Client: My target is bacterial holo-[acyl-carrier-protein] synthase: MLDIEIKGTGIDIIEVSRVNRLIDKYGDDFISKVFTENEWRYCSSKSNPSIHLSLRIAAKEAVAKALGWQKHSIPWKDIEYNVDDEVPKVILNGRLKALAVERGIHKIIVSGTHSKEYAVCNAIAVSK

The starting binder is a nanobody: QVQLQESGGGLVQAGGSLRLSCAASGNTDRIYVMGWYRQAPGKEREFVAGIRFGDTYYADSVKGRFTISRDNAKNTVYLQMNSLKPEDTAVYYCAAGDFWDFPDYWGQGTQVTVSS

Backbone model:
Amino acid sequence: MLDIEIKGTGIDIIEVSRVNRLIDKYGDDFISKVFTENEWRYCSSKSNPSIHLSLRIAAKEAVAKALGWQKHSIPWKDIEYNVDDEVPKVILNGRLKALAVERGIHKIIVSGTHSKEYAVCNAIAVSK
Amino acid sequence: QVQLQESGGGLVQAGGSLRLSCAASGNTDRIYVMGWYRQAPGKEREFVAGIRFGDTYYADSVKGRFTISRDNAKNTVYLQMNSLKPEDTAVYYCAAGDFWDFPDYWGQGTQVTVSS
């Protein structure tokens, strides 16, 4: 039996149309600032990349909330939503990884879903 | 869909105060973040202050001197700027949208000039 303590939770929902507007307005500047190369490669392979990009934004927001990030700007690329395995995983780097270590957070569990119009993700930060 | 109109800029001596206003009009129901950026000549636009769900955020260079507030009934944000320094001289832009680094809407900007 694992001895698990919940250290924080987060949830976020995003309209896909707002992400489309950001892509239209900022283009590659938005993409390269927010998404890792792995995330972009995965999302751009899909028939509607914006839906999958929106899910990554919701995931990054949910994870930041679960970690207790307090600044106005999230270091977006410090959080990677990875789907190489059977379940989605979060990979942390940089300042958000340091915050997780400081708070004794061992794992972040995420679950996300989408429709054509919305993407939503929750995150649960857990200790060992 | 959303227009932002700044007002309140001007010329002021160092140590003085100014109050900027930004009125939002149009379809404002889904604006979660409003705030202020500034751009001095030859420099990149930088974050000054913002408000999201009642939480306020400030750049280190203005913390303790500037106060952001929001009147939800008027869809207006205010930036009270006290103890102004020549380094605060810039065009101040109102911005609105979600809480990301990429605001959906920008105002036209208002000049603030702080003389020594």
């Amino acid at each position: 039996m694992l001895d698990i303590e919940i250290k924080g939770t987060g949830i976020d929902i995003i309209e896909v149309s707002r992400v489309n507007r950001l892509i239209d307005k900022y283009g590659d500047d938005f993409i390269s600032k927010v998404f890792t190369e792995n995330e972009w490669r995965y999302c751009s392979s899909k028939s509607n990349p914006s839906i999958h990009l929106s899910l990554r934004i919701a995931a990054k927001e949910a994870v930041a909330k679960a970690l207790g990030w307090q600044k106005h700007s999230i270091p977006w690329k410090d959080i990677e939503y990875n789907v190489d395995d059977e379940v989605p995983k979060v990979i942390l780097n940089g300042r958000l990884k340091a915050l997780a270590v400081e708070r004794g957070i061992h794992k972040i569990i995420v679950s996300g879903t989408h429709s054509k119009e919305y993407a939503v993700c929750n995150a649960i930060a857990v200790s060992k | 869909q959303v227009q932002l109109q700044e007002s309140g800029g001007g010329l002021v001596q160092a140590g003085g105060s100014l109050r900027l206003s930004c009125a939002a009009s149009g379809n404002t129901d889904r604006i979660y973040v409003m705030g202020w950026y500034r751009q001095a000549p030859g420099k990149e636009r930088e974050f000054v202050a913002g408000i999201r769900f009642g939480d306020t955020y400030y750049a280190d260079s203005v913390k303790g001197r500037f106060t952001i507030s929001r009147d939800n009934a008027k869809n207006t944000v205010y930036l009270q700027m006290n103890s102004l320094k020549p380094e605060d001289t810039a065009v101040y832009y109102c911005a609105a949208g979600d809480f990301w680094d990429f605001p959906d809407y920008w105002g036209q900007g208002t000049q603030v000039t702080v003389s020594s």

Where does it sit?

Consultant: On a mostly helical surface and the target's Gln70 to Ile74 loop, numbering each chain sequentially. The binder's CDR3 sets aspartates against target Arg18 and Lys33, and phenylalanines against target Tyr26, Phe30 and Trp76. All structures and outcomes here are computed predictions, with nothing measured in a lab.

Client: What about alanine in place of Tyr57, asparagine in place of Pro103 and glycine in place of Asp104?

Consultant: That scores below the start, which remains the incumbent, our best design so far. The edits remove a ring lying against target His72 and a carboxylate paired with target Arg18. No reliable pose emerges, so blaming those losses is an inference.

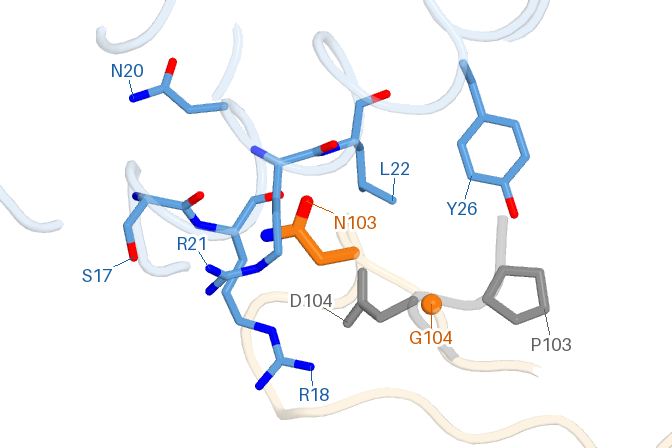
Binder Gly104 and Asn103 overlaid on the earlier pose near target Arg18 and Tyr26, with old side chains gray, new ones orange and target residues blue. Dashes in these pictures mark polar contacts in a single prediction; only those that persist from model to model count as bonds in the text.

Client: And arginine in place of Tyr105?

Consultant: Predicted affinity falls. This CDR3 tyrosine only grazes target Lys25. The variant's placement is uncertain, but a positive charge may be unwelcome beside that lysine.

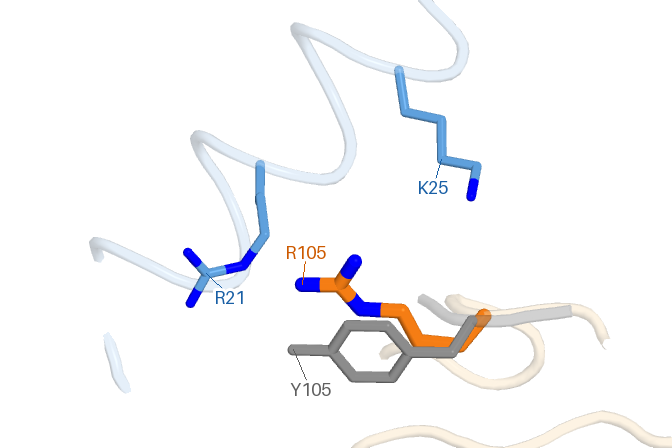
Binder Arg105 overlaid on the earlier pose near target Arg21 and Lys25.

Client: Asparagine in place of Asp98, arginine in place of Pro103 and isoleucine in place of Asp104?

Consultant: The design ranks worse and cannot be placed with confidence. Both aspartates form salt bridges with target Arg18, so removing them while adding a cation probably spoils the charge match.

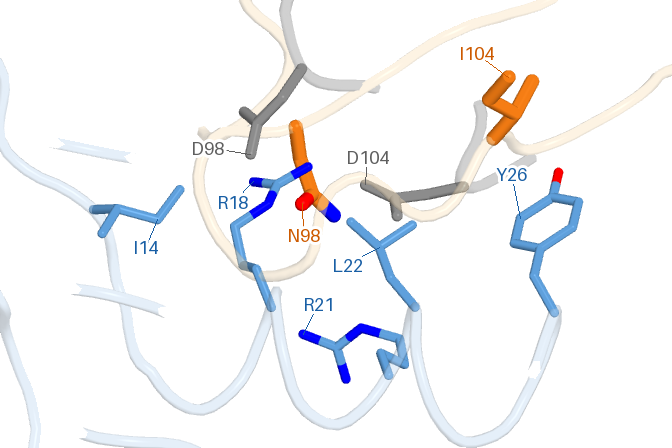
Binder Ile104 and Asn98 overlaid on the earlier pose near target Arg18 and Tyr26.

Client: What does lysine in place of Pro103 do alone?

Consultant: It is predicted to stabilize the complex and is carried forward. Lysine gives up a backbone hydrogen bond to target Tyr26, and binder Asp98 loses its packing against target Arg18. However, binder Asp104 now bonds with target Lys25 and Tyr26, and binder Arg52 pairs with target Asp12. The benefit looks indirect, perhaps from freeing CDR3 of a rigid proline.

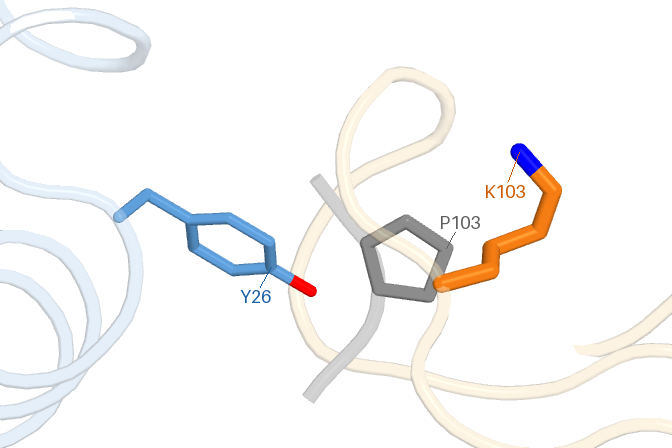
Lysine in place of binder Pro103, beside target Tyr26.

Client: Glutamate in place of Arg30, threonine in place of Trp100 and tryptophan in place of Phe102?

Consultant: This round scores below the incumbent. Binder Trp100 rests on target His72, and Phe102 fits among target Leu22, Tyr26, Phe30 and Lys33. Threonine may be too small or tryptophan too bulky, though no dependable pose confirms either.

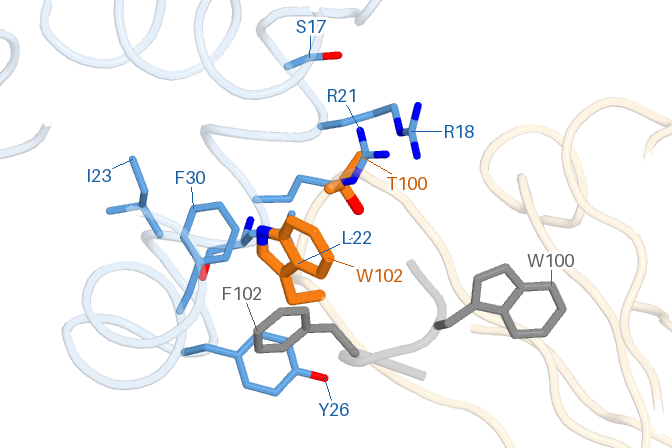
Binder Trp102 and Thr100 overlaid on the earlier pose, with target Leu22, Tyr26 and Phe30.

Client: Arginine in place of Tyr32, tyrosine in place of Arg52 and phenylalanine in place of Asp98?

Consultant: Predicted affinity falls sharply. Binder Arg52 pairs with target Asp12 and Glu61, and Asp98 with target Arg18 and Arg21. The new geometry is unclear, but neutral rings cannot make those salt bridges, and target Arg18 may repel the added arginine.

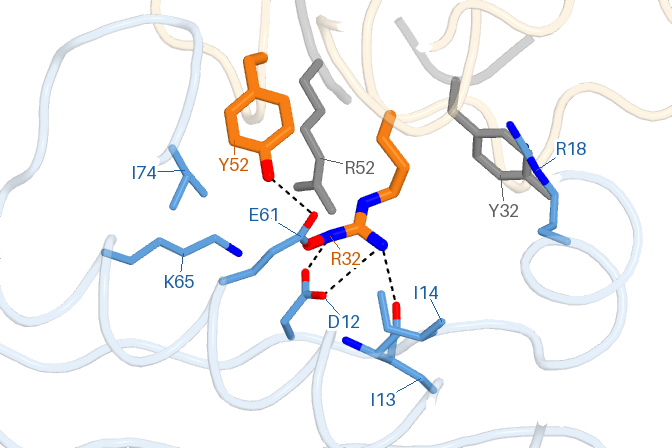
Binder Arg32 and Tyr52, with target Asp12, Arg18 and Glu61.

Client: Histidine in place of Tyr32, phenylalanine in place of Trp100 and leucine in place of Lys103?

Consultant: The modelled interface improves, and all three are kept. In CDR1, His32 still leans on target Arg18 but lacks tyrosine's hydrogen bond to target Glu15. Phe100 still meets target His72, and Leu103 just brushes target Tyr26. These contacts don't explain the gain.

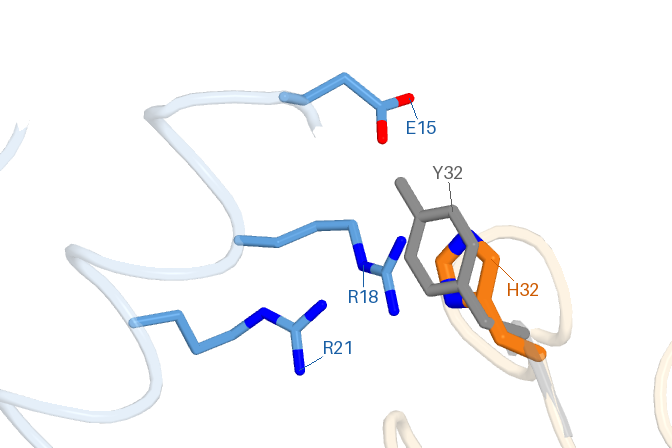
Histidine in place of binder Tyr32, near target Glu15, Arg18 and Arg21.

Client: Phenylalanine in place of His32, lysine in place of Arg52 and serine in place of Asp104?

Consultant: That ranks far worse, with no trustworthy pose. Serine cannot reproduce the salt bridge from Asp104 to target Lys25, a plausible cause that this combination doesn't isolate.

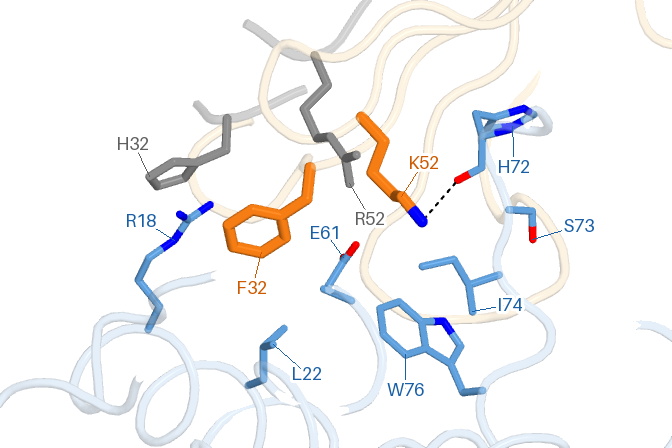
Binder Lys52 and Phe32, with target Arg18 and Glu61.

Client: Serine in place of Asp29, lysine in place of Arg52 and glycine in place of Asp55?

Consultant: Predicted affinity rises, making this the incumbent. In CDR2, Lys52 preserves the salt bridge to target Glu61, so it probably wasn't the main trouble in the previous round. Binder positions 29 and 55 have no lasting target contact before or after, leaving the gain unexplained.

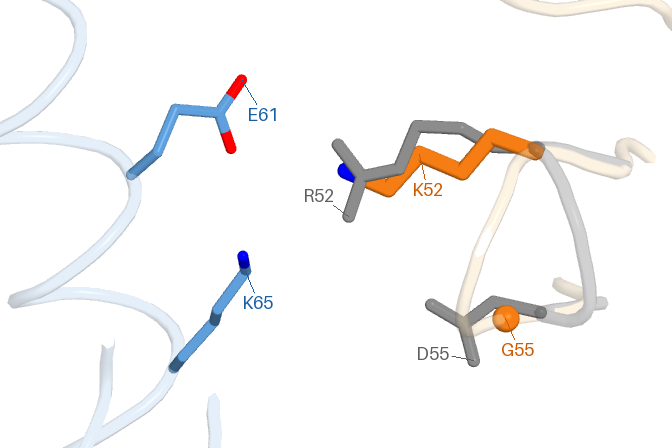
Binder Lys52 and Gly55, with target Glu61 and Lys65.

Client: Phenylalanine in place of His32, methionine in place of Phe100 and leucine in place of Asp104?

Consultant: The modelled interface deteriorates badly. All three keep their packing partners, but hydrogen bonds from these positions to target Arg18 and Tyr26 disappear, as do salt bridges to target Lys25 and, from binder Lys52, Glu61. New contacts elsewhere in CDR3 apparently cannot compensate.

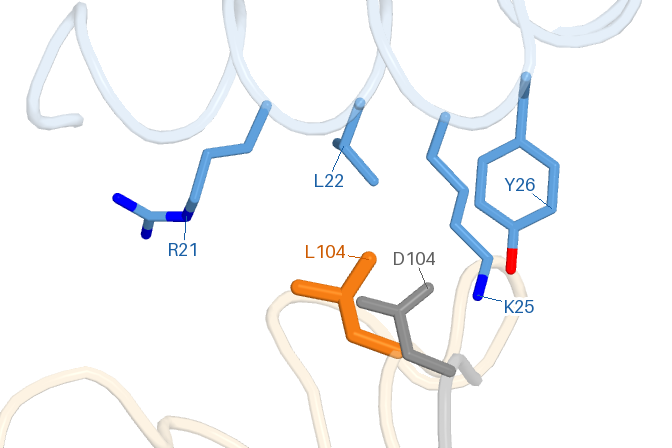
Leucine in place of binder Asp104, near target Lys25 and Tyr26.

Client: Arginine in place of Tyr57, methionine in place of Phe100 and methionine in place of Asp101?

Consultant: It scores far below the incumbent, and its pose is unresolved. Binder Asp101 pairs with target Lys33 and hydrogen-bonds to target Ser73 and Trp76, roles methionine is unlikely to fill. Arginine may also sit poorly by target Lys71.

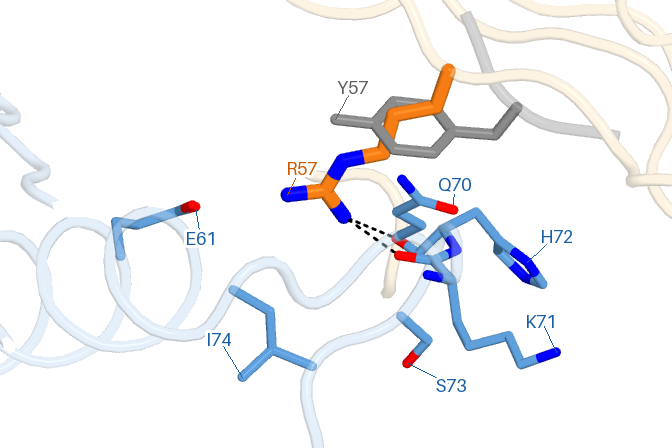
Arginine in place of binder Tyr57, near target Gln70, Lys71 and His72.

Client: Phenylalanine in place of Tyr57, isoleucine in place of Phe99 and proline in place of Phe102?

Consultant: These are predicted to destabilize the complex greatly. Binder Phe99 nestles against target Ile14, Leu22, Ile57 and Trp76, while Phe102 covers the adjoining hydrophobic patch. Smaller residues probably underfill this surface, although there is no firm pose to check.

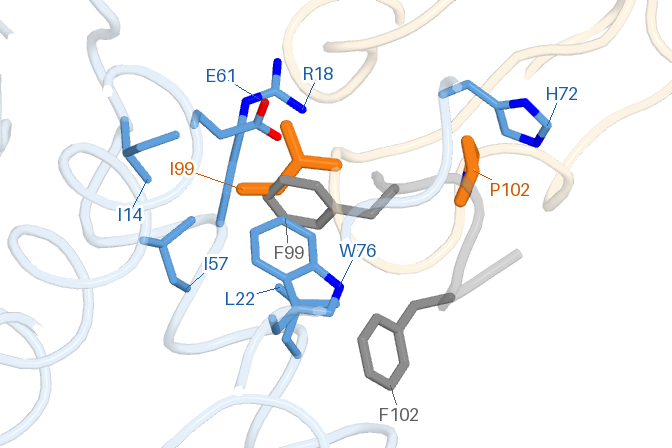
Binder Ile99 and Pro102, with target Ile14, Leu22, Ile57 and Trp76.

Client: Methionine in place of Asp98, proline in place of Phe100 and phenylalanine in place of Leu103?

Consultant: The design ranks much worse and docks differently. Met98 reaches target Ile14 and Ile57 but forfeits the salt bridge to target Arg18, and Pro100 leaves target His72. The new hydrophobic contact seems a poor trade.

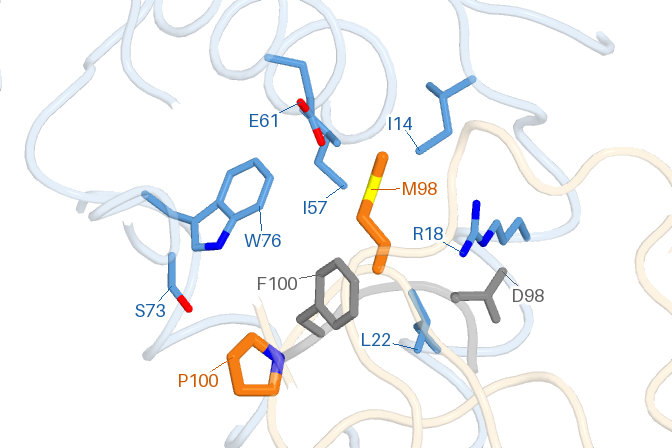
Binder Met98 and Pro100, with target Ile14, Arg18, Ile57 and Ser73.

Client: How about just leucine in place of Tyr57?

Consultant: Predicted affinity falls. Leucine still touches target Gln70 and His72 but misses Lys71, and binder Lys52 loses its bridge to target Glu61. The broader tyrosine may help hold CDR2 in position.

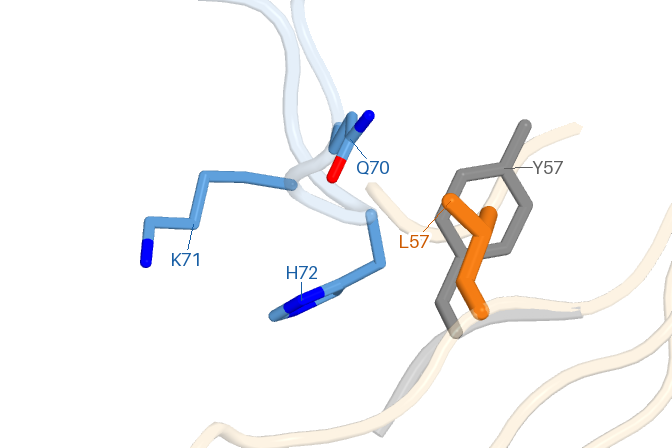
Leucine in place of binder Tyr57, beside target Gln70, Lys71 and His72.

Client: Alanine in place of Lys52, serine in place of Asp101 and glutamate in place of Asp104?

Consultant: The modelled interface deteriorates severely. The binder shifts, and salt bridges to target Glu61, Lys33 and Lys25 all vanish. Glutamate keeps its charge yet hardly contacts target Lys25, perhaps because of its length or the shift.

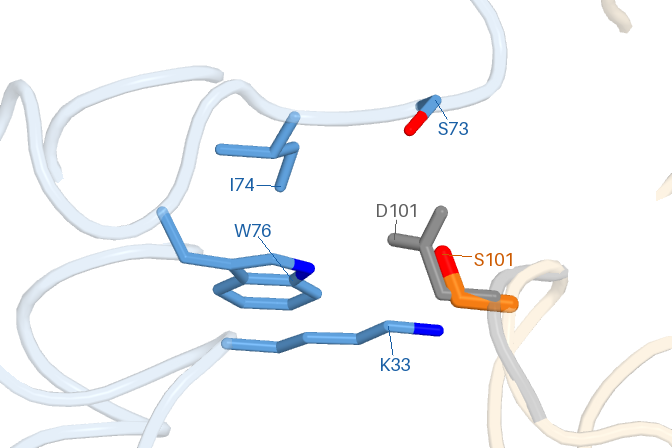
Serine in place of binder Asp101, near target Lys33, Ser73 and Trp76.

Client: Arginine in place of Tyr57, proline in place of Phe99 and tyrosine in place of Phe100?

Consultant: That scores far below the incumbent, without a credible pose. It removes the rings lying on the target's His72 loop and its hydrophobic patch around Leu22, and proline might also distort CDR3.

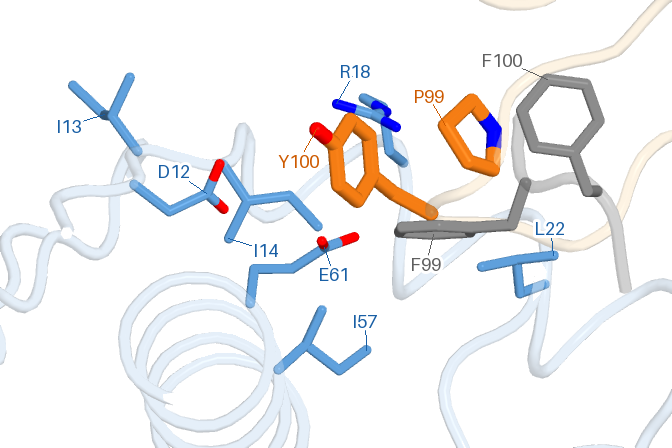
Binder Pro99 and Tyr100 overlaid on the earlier pose, with target Ile14, Leu22 and Ile57.

Client: Tyrosine in place of Arg30, glycine in place of Asp98 and leucine in place of Phe102?

Consultant: Predicted affinity falls steeply. Binder Tyr30 lets go of target Arg21, Gly98 cannot pair with target Arg18, and Leu102 no longer reaches target Leu22 or Val34. Binder Asp101 also loses its bridge to target Lys33, so several losses may add up.

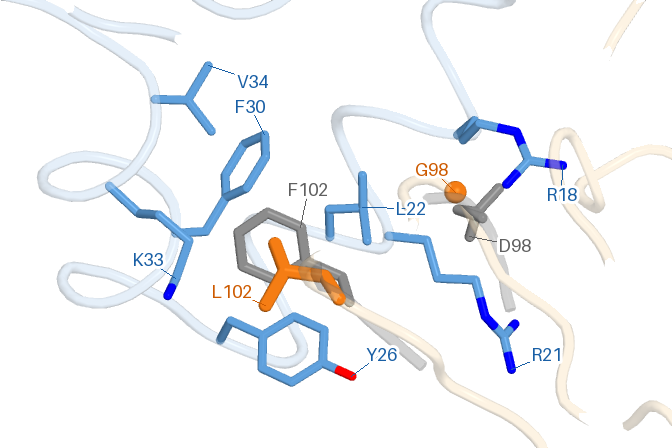
Binder Leu102 and Gly98, with target Arg18, Leu22, Lys33 and Val34.

Client: And proline in place of Lys52?

Consultant: That single edit ranks far worse. Proline cannot form the salt bridge to target Glu61 and may bend CDR2. With no settled pose, those causes can't be separated.

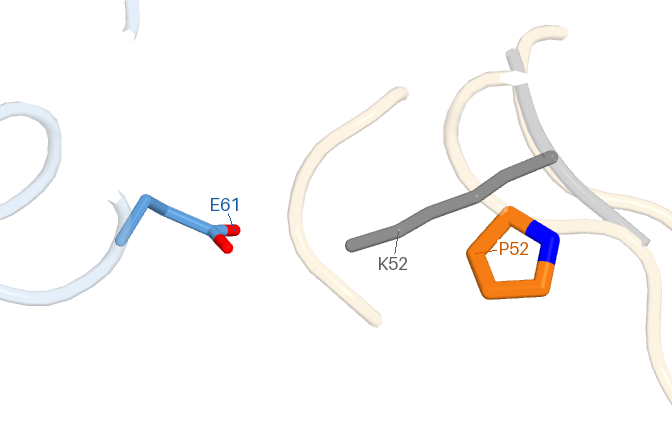
Binder Pro52 overlaid on the earlier pose near target Glu61.

Client: Which design comes out best?

Consultant: The incumbent carrying Ser29, His32, Lys52, Gly55, Phe100 and Leu103. It ranks far better than the start, with a moderately confident predicted interface. Its sequence is: QVQLQESGGGLVQAGGSLRLSCAASGNTSRIHVMGWYRQAPGKEREFVAGIKFGGTYYADSVKGRFTISRDNAKNTVYLQMNSLKPEDTAVYYCAAGDFFDFLDYWGQGTQVTVSS

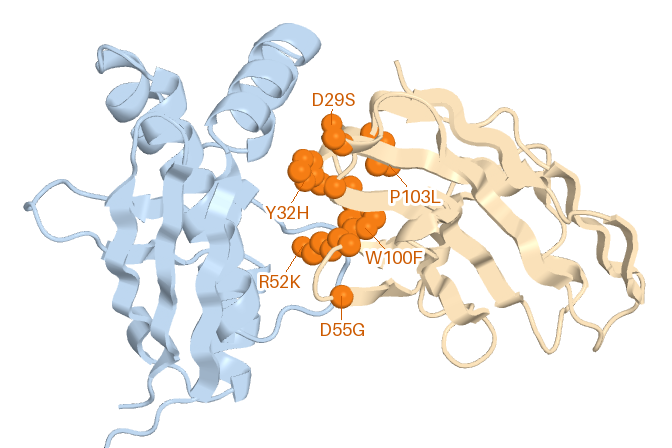
The final complex, with the target pale blue, the binder pale orange and side chains that differ from the start as orange spheres.

Client: So what does this target want from a binder?

Consultant: The predictions favor an aromatic core ringed by matched charges. In CDR3, Phe99 and Phe102 cover the hydrophobic surface around target Leu22, while Asp98, Asp101 and Asp104 pair with target Arg18, Lys33 and Lys25 respectively. Binder position 52 suits lysine or arginine, facing target Glu61. The binder's Phe47, Tyr57 and Phe100 gather around target His72, and a polar ring at binder position 32 lies on target Arg18. Binder position 103 makes little contact and accommodates lysine or leucine.

The predictions disfavor neutralizing those aspartates, shrinking the core rings, or introducing proline at 52, leucine at 57 or arginine at 105 of the binder. Only those last three warnings rest on single edits; the others are inferred from combinations.